# Mutating a nanobody against 1-deoxy-D-xylulose 5-phosphate reductoisomerase

The target is 1-deoxy-D-xylulose 5-phosphate reductoisomerase from Enterobacterales.

Target sequence: MKQLTILGSTGSIGCSTLDVVRHNPEHFRVVALVAGKNVTRMVEQCLEFSPRYAVMDDEASAKLLKTMLQQQGSRTEVLSGATSRLRYGSA

Starting nanobody, our initial template, numbered sequentially along the chain: QVQLQESGGGLVQPGGSLRLSCAASGSTFSIRLMGWYRQAPGKQRELVAAILGTTIRNYADSVKGRFTISRDNAKNTVYLQMNSLKPEDTAVYYCTAQSDETDDYYWGQGTQVTVSS

A model of the two together, with the target as the first chain:
């Protein structure tokens, strides 16, 4: 079981990577999804893949994602760009 | 490019109801997330409600149980039914939309809601 962090998860490469995960669930687990401002796709991806973390570059986008996921019963922890560097980057 | 046109604001007594509408026009095929923000004088703009597609809804705690967001995808129109209005709901209400193709957020010009005796 490989644990993945997917940077740019809402872009074309990120979506293709998640398609591989979708078809190989016994081999991969998504730990984190990272995107800029695309709340629409991040809500859908987090509900499908249940990552531990979701990171948005934009603070307003992170706030909206957090409340939408919480109200859908998701346990995904949502971070903004500055917070993510302290918790999840190279440290 | 997307344009948002709000309507339905006005003056209403406490306990009353209003229904806001927001029609999206232009390049709307990639618009799946729509919502409402509000800003009272001297306060920060705050989320009121959001809807993804027609079924995933989100509400601020202060309006939960009183406001209902809904969407007519055939018309690219989002609605906010506001019941049991209180003076603290007085604000300019802004419609918003996000393009999932470009990440851009679009904002309407705002519509005034005033709840006062």

All structures and effects described here are computed predictions for the binding interface, not measurements.

## L52Y

L52Y is expected to reduce affinity greatly. In the template, L52 of CDR2 packs against the helical target residues T40 and V43. The mutant has no reliable docked structure, so we cannot tell how the larger, more polar tyrosine would sit in these surroundings.

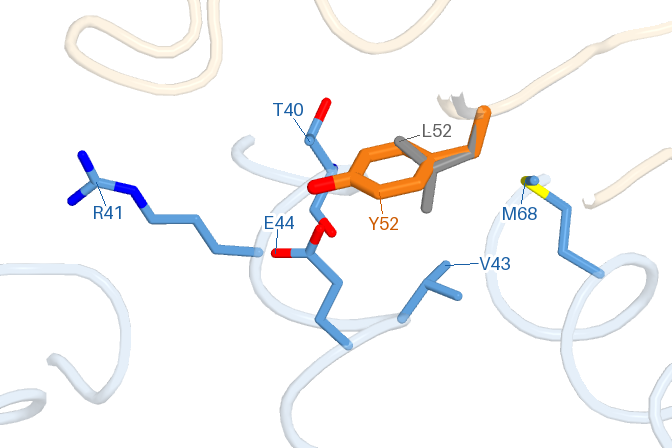
L52Y overlaid on the template's pose near target T40, V43 and E44, with the old side chain gray, the new one orange and target residues blue. Only one of the repeated predictions is pictured each time, with dashes for its possible hydrogen bonds; the discussion ignores those that don't recur across predictions.

## L52V

With L52V, predicted binding is much weaker. The shorter valine keeps target V43, gives up T40 and meets E44 and M68. Binder I56 gains target L47, but binder L33 loses target M68 and binder D103 loses its hydrogen bond to target N38. Shortening one side chain seems to shift the fit well beyond CDR2.

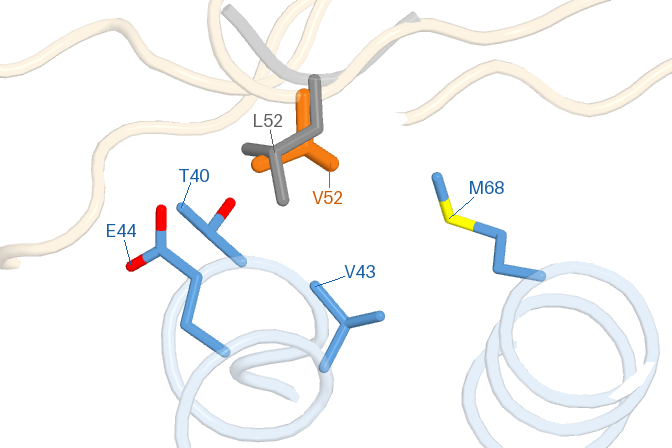
L52V with target T40, V43, E44 and M68.

## R32T+L52V+I56T+Y59D

This mutant is predicted to bind far more weakly. Threonine cannot reproduce the salt bridge from R32 in CDR1 to target E44. The CDR2 mutations alter I56, which rests on target Q72, and Y59, whose backbone hydrogen-bonds to target Q71. No dependable pose emerges, and L52V is already unfavorable alone, so the others' contributions are unclear.

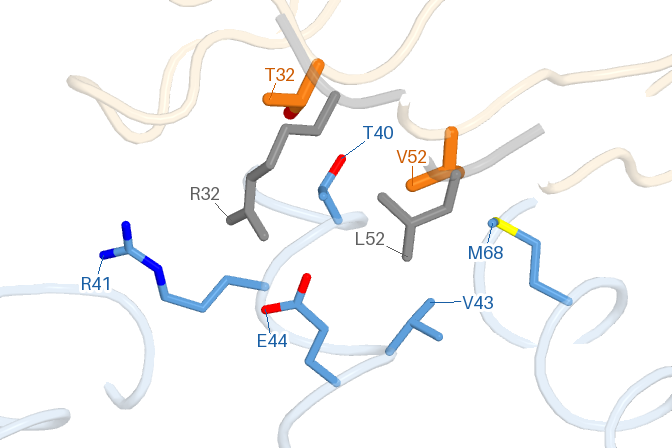
L52V and R32T near target T40, R41, V43 and E44.

## L33M

L33M is predicted to be highly damaging in this template. L33 of CDR1 lies against the hydrophobic target residues V39 and M68. Methionine is also hydrophobic, though longer and more flexible. Its placement is uncertain, and the contacts offer no explanation for the loss.

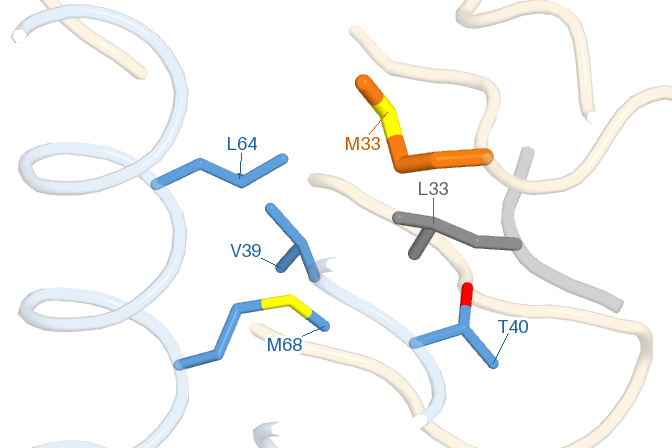
L33M with target V39, T40, L64 and M68.

## E101K

Predicted binding is reduced by E101K. E101 in CDR3 only grazes target R41, but lysine puts a positive charge near that arginine, where repulsion plausibly contributes. Binder R32 also loses its packing on target T40, and binder D103 its hydrogen bond to target N38.

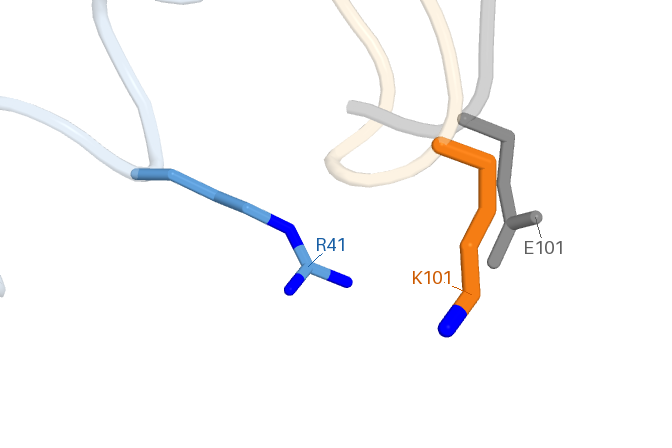
E101K beside target R41.

## R32I+Y59Q+Q98W+D100Y

Together, these mutations are expected to reduce affinity sharply. In the template, Q98 of CDR3 hydrogen-bonds to the backbone of target K37, V39 and T40, while the backbone of binder D100 bonds to target N38. Tryptophan is unlikely to reproduce glutamine's network, and R32I removes the charge that pairs with target E44. Without a credible pose, the causes cannot be separated.

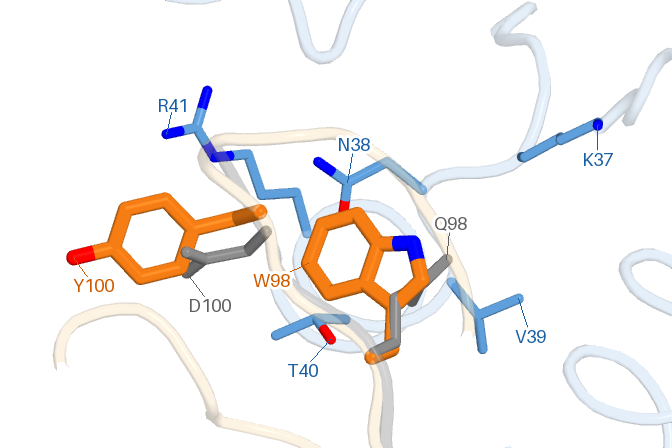
Q98W and D100Y overlaid on the template's pose beside target K37 through R41.

## R32Y+L33F+I56L+D100G

Predicted binding is far weaker for this combination. It places aromatic rings at adjacent CDR1 positions that face target T40, E44, V39 and M68. It also reshapes the side chain touching target Q72 and removes the aspartate lying on target T40. Crowding or extra CDR3 flexibility could matter, but the complex is too uncertain to tell.

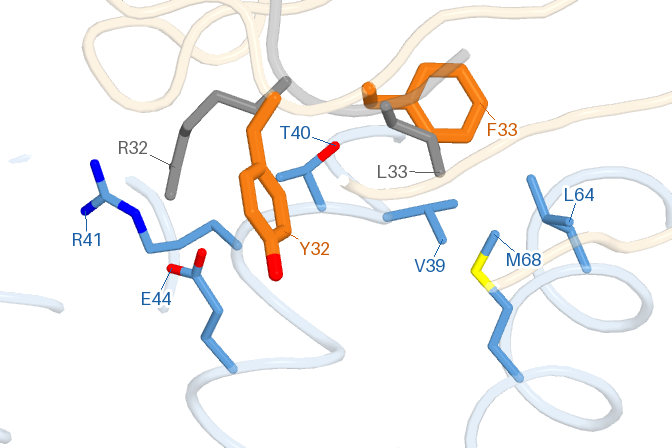
L33F and R32Y near target V39, T40, E44 and M68.

## L52Y+D100N

L52Y+D100N is predicted to bind much more weakly, again without a trustworthy pose. Asparagine keeps roughly the shape of D100, next to target N38 and T40, but drops its charge. Since L52Y alone is similarly unfavorable, we learn only that D100N does not rescue it here.

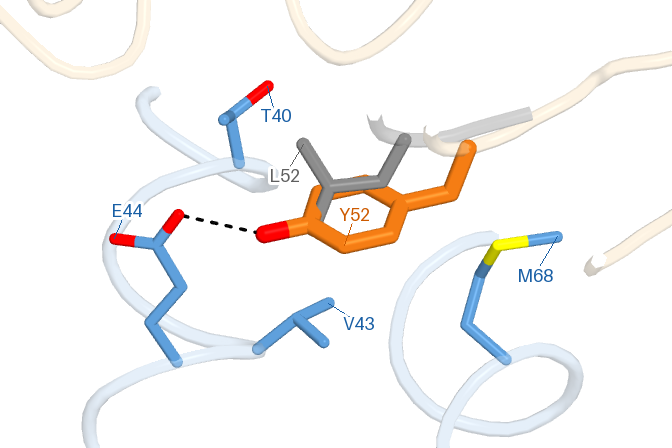
L52Y with target T40, V43, E44 and M68.

## Q98H+D103E

Q98H+D103E is expected to reduce affinity. H98 still packs on target N38 and hydrogen-bonds to T40, but loses glutamine's bonds to the target backbone. The longer E103, also in CDR3, touches target K37 and N38 without aspartate's hydrogen bond to N38. Proximity probably cannot replace well-aligned hydrogen bonds, though neither mutation is isolated.

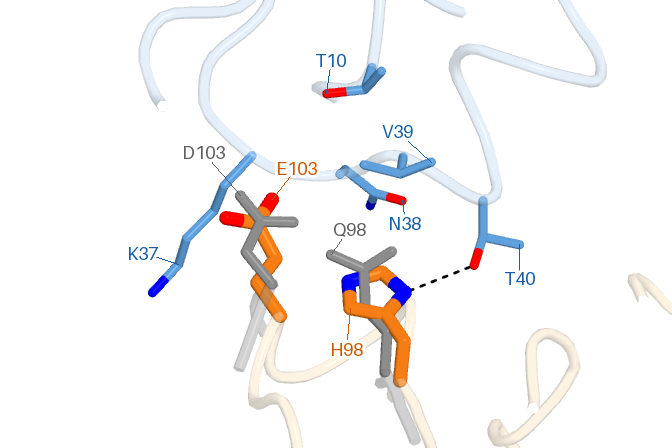
Q98H and D103E with target K37, N38, V39 and T40.

## D100W

D100W is predicted to be severely damaging. D100 packs on target T40 while its backbone bonds to target N38. Tryptophan could make that bond in principle, but its bulk may stop CDR3 from approaching closely. This is tentative, as the mutant does not dock convincingly.

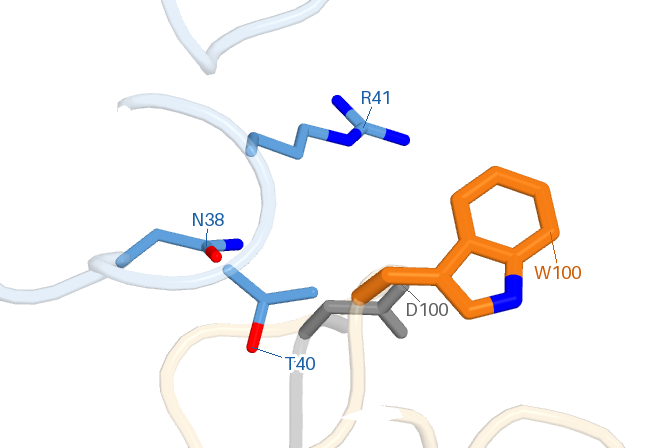
D100W with target N38, T40 and R41.

## F29S+S30G+E101G+Y105I

For this mutant, predicted binding is weaker. Binder F29 and S30 in CDR1 make no stable contact before or after mutation. In CDR3, E101 and Y105 lose only faint contacts with target R41 and L64, respectively. Yet the unmutated binder D103 lets go of target N38, which suggests an indirect effect on loop shape.

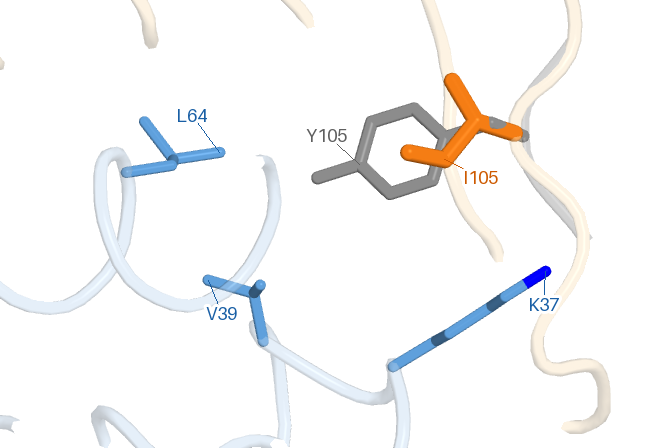
Y105I near target K37, V39 and L64.

## L52H+I56L+N58F+Y59S

These CDR2 mutations are expected to lower affinity steeply. N58 hydrogen-bonds to target T67 and Q71 and packs against M68, and phenylalanine offers bulk without those polar groups. Histidine, meanwhile, replaces the leucine on target T40 and V43. No reliable pose is available to single out a cause.

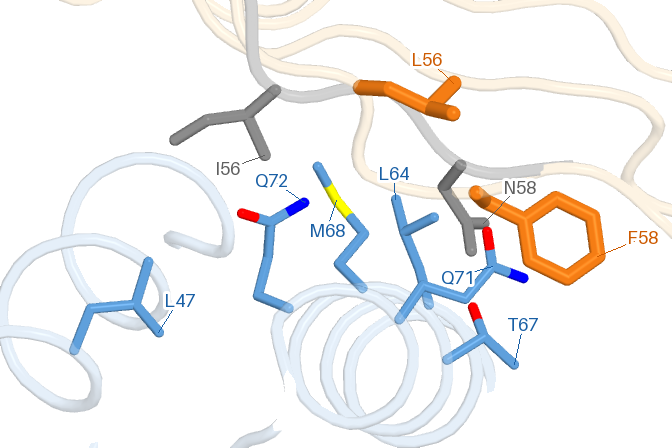
N58F and I56L overlaid on the template's pose near target T67, M68, Q71 and Q72.

## I56F+N58D

I56F+N58D is predicted to bind far more weakly. It brings a ring toward target Q72 and turns the amide facing target T67 and Q71 into a charged group that accepts hydrogen bonds but cannot donate them. Either might be a poor fit, and the mutant's placement remains unresolved.

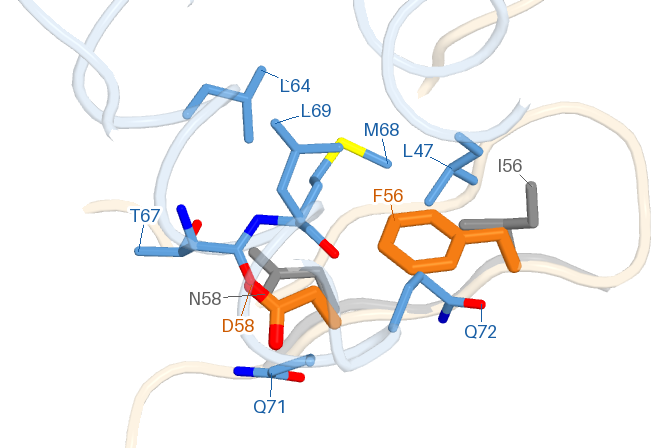
N58D and I56F overlaid on the template's pose near target T67, M68, Q71 and Q72.

## N58G

N58G is expected to enhance affinity. Glycine gives up the hydrogen bonds to target T67 and Q71, and the backbone bond from binder Y59 to target Q71 goes too, as does packing between binder L33 and target M68. In exchange, the binder's framework L47 reaches target T67, its L52 meets target E44, and its Y105 hydrogen-bonds to the backbone of target K37.

Removing the side chain may let the nanobody settle into a better overall position, so a residue that makes hydrogen bonds is not necessarily helping. This mutant becomes the template.

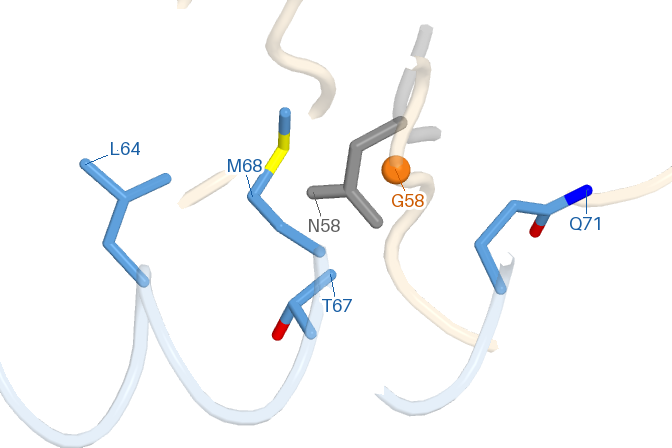
N58G with target L64, T67, M68 and Q71.

## D100N+Y105M

With D100N+Y105M, predicted binding is improved. N100 keeps the contacts that aspartate makes in this template: backbone hydrogen bonds to target N38 and R41, and packing on T40. M105 loses the bond to target K37 and only brushes L64. Elsewhere, binder L33 gains target L64, while binder D103 packs on target K37 and moves its hydrogen bond to the backbone of N38.

The benefit may come from this rearrangement, but cannot be assigned to either mutation. Both join N58G in the template.

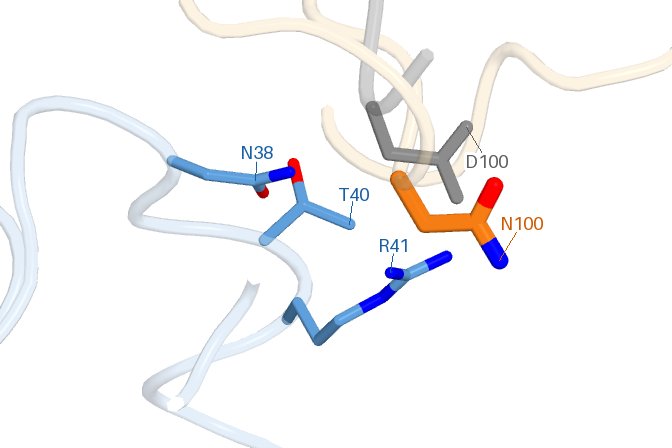
D100N with target N38, T40 and R41.

## T28I+R32D+G58P+E101K

This combination is predicted to be strongly damaging. Binder position 28 stays out of contact, and K101 only skims target N38 and R41. D32 still touches target T40, but the salt bridge to E44 is gone. Binder P58 now packs on target T67 and M68, while binder L33 loses target V39 and L64. Filling the space at position 58 may displace that hydrophobic contact, though the charge reversals could also contribute.

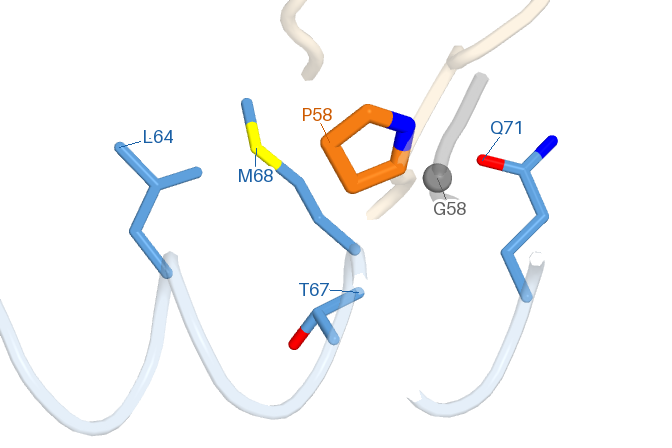
G58P with target L64, T67, M68 and Q71.

## L33I+I56D+G58L+E101T

Predicted binding is greatly reduced for this mutant. L33I moves the branch point of a side chain that packs on target V39, T40 and L64. I56D places a charge by target Q72, G58L adds bulk by target T67 and M68, and E101T alters a marginal contact. The pose is too uncertain to reveal which matters.

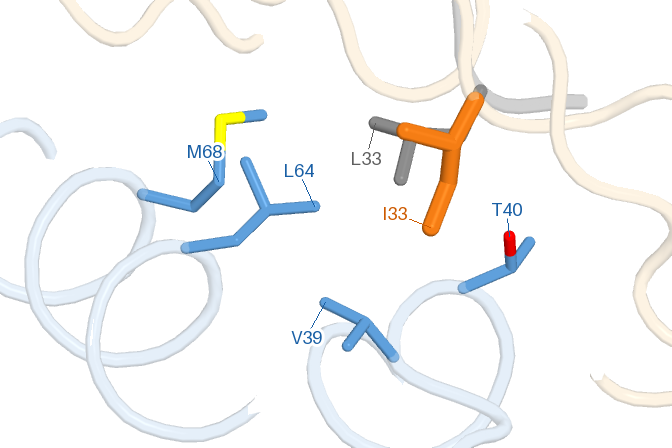
L33I overlaid on the template's pose near target V39, T40, L64 and M68.

## L33M+L52Y+R57T+M105F

This mutant is predicted to bind more tightly. M33 keeps leucine's contacts and extends to target V43 and M68. Y52 trades target V43 for packing on T40 and E44, and hydrogen-bonds to E44. F105 settles on target V39 and L64, while T57 in CDR2 remains peripheral. Binder R32 loses its salt bridge, but binder N100 now also hydrogen-bonds to target E44.

Fuller hydrophobic coverage and new partners for that glutamate plausibly explain the gain, though no mutation is isolated. L33M and L52Y are each highly unfavorable in the starting nanobody, so their effects appear to depend on the surrounding mutations. All four are kept.

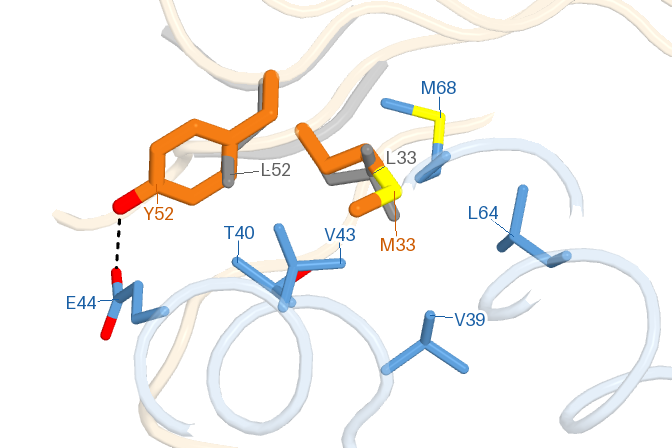
L33M and L52Y with target V39, T40, V43, E44, L64 and M68.

## The resulting nanobody

The best design overall carries L33M+L52Y+R57T+N58G+D100N+Y105F. It has a confidently modelled interface and is predicted to bind far more tightly than the starting nanobody.

Final sequence: QVQLQESGGGLVQPGGSLRLSCAASGSTFSIRMMGWYRQAPGKQRELVAAIYGTTITGYADSVKGRFTISRDNAKNTVYLQMNSLKPEDTAVYYCTAQSNETDDFYWGQGTQVTVSS

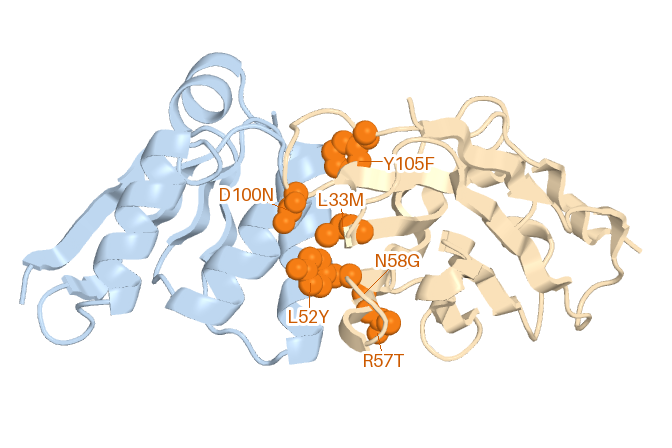
The final complex, with the target pale blue, the binder pale orange and side chains that differ from the start as orange spheres.

## What this target wants from a binder

The predictions favor hydrophobic coverage of the target's helical patch at V39, V43, L64 and M68. A flexible methionine at binder position 33 spans it, supported by binder F105, A50 and framework L47. At its edges, binder R32 rests on target T40 and binder I56 on target Q72.

Along target K37 through R41, the predictions favor compact polar side chains and hydrogen bonds involving the backbone, supplied by binder Q98, N100, T102 and D103. Target E44 suits hydrogen-bond donors such as binder Y52 and N100, and a salt bridge there appears dispensable when they are present. Opposite target T67, M68 and Q71, glycine is preferred at binder position 58.

The predictions argue against a bulky aromatic at binder position 100 and, in the starting nanobody, against valine at 52 or lysine at 101 near target R41. Replacing binder Q98 or adding bulk at 58 also looks risky, although that evidence comes only from combined mutations. Finally, they favor judging positions 33 and 52 together with the rest of the interface, since the same side chains appear in both weaker and stronger predicted binders.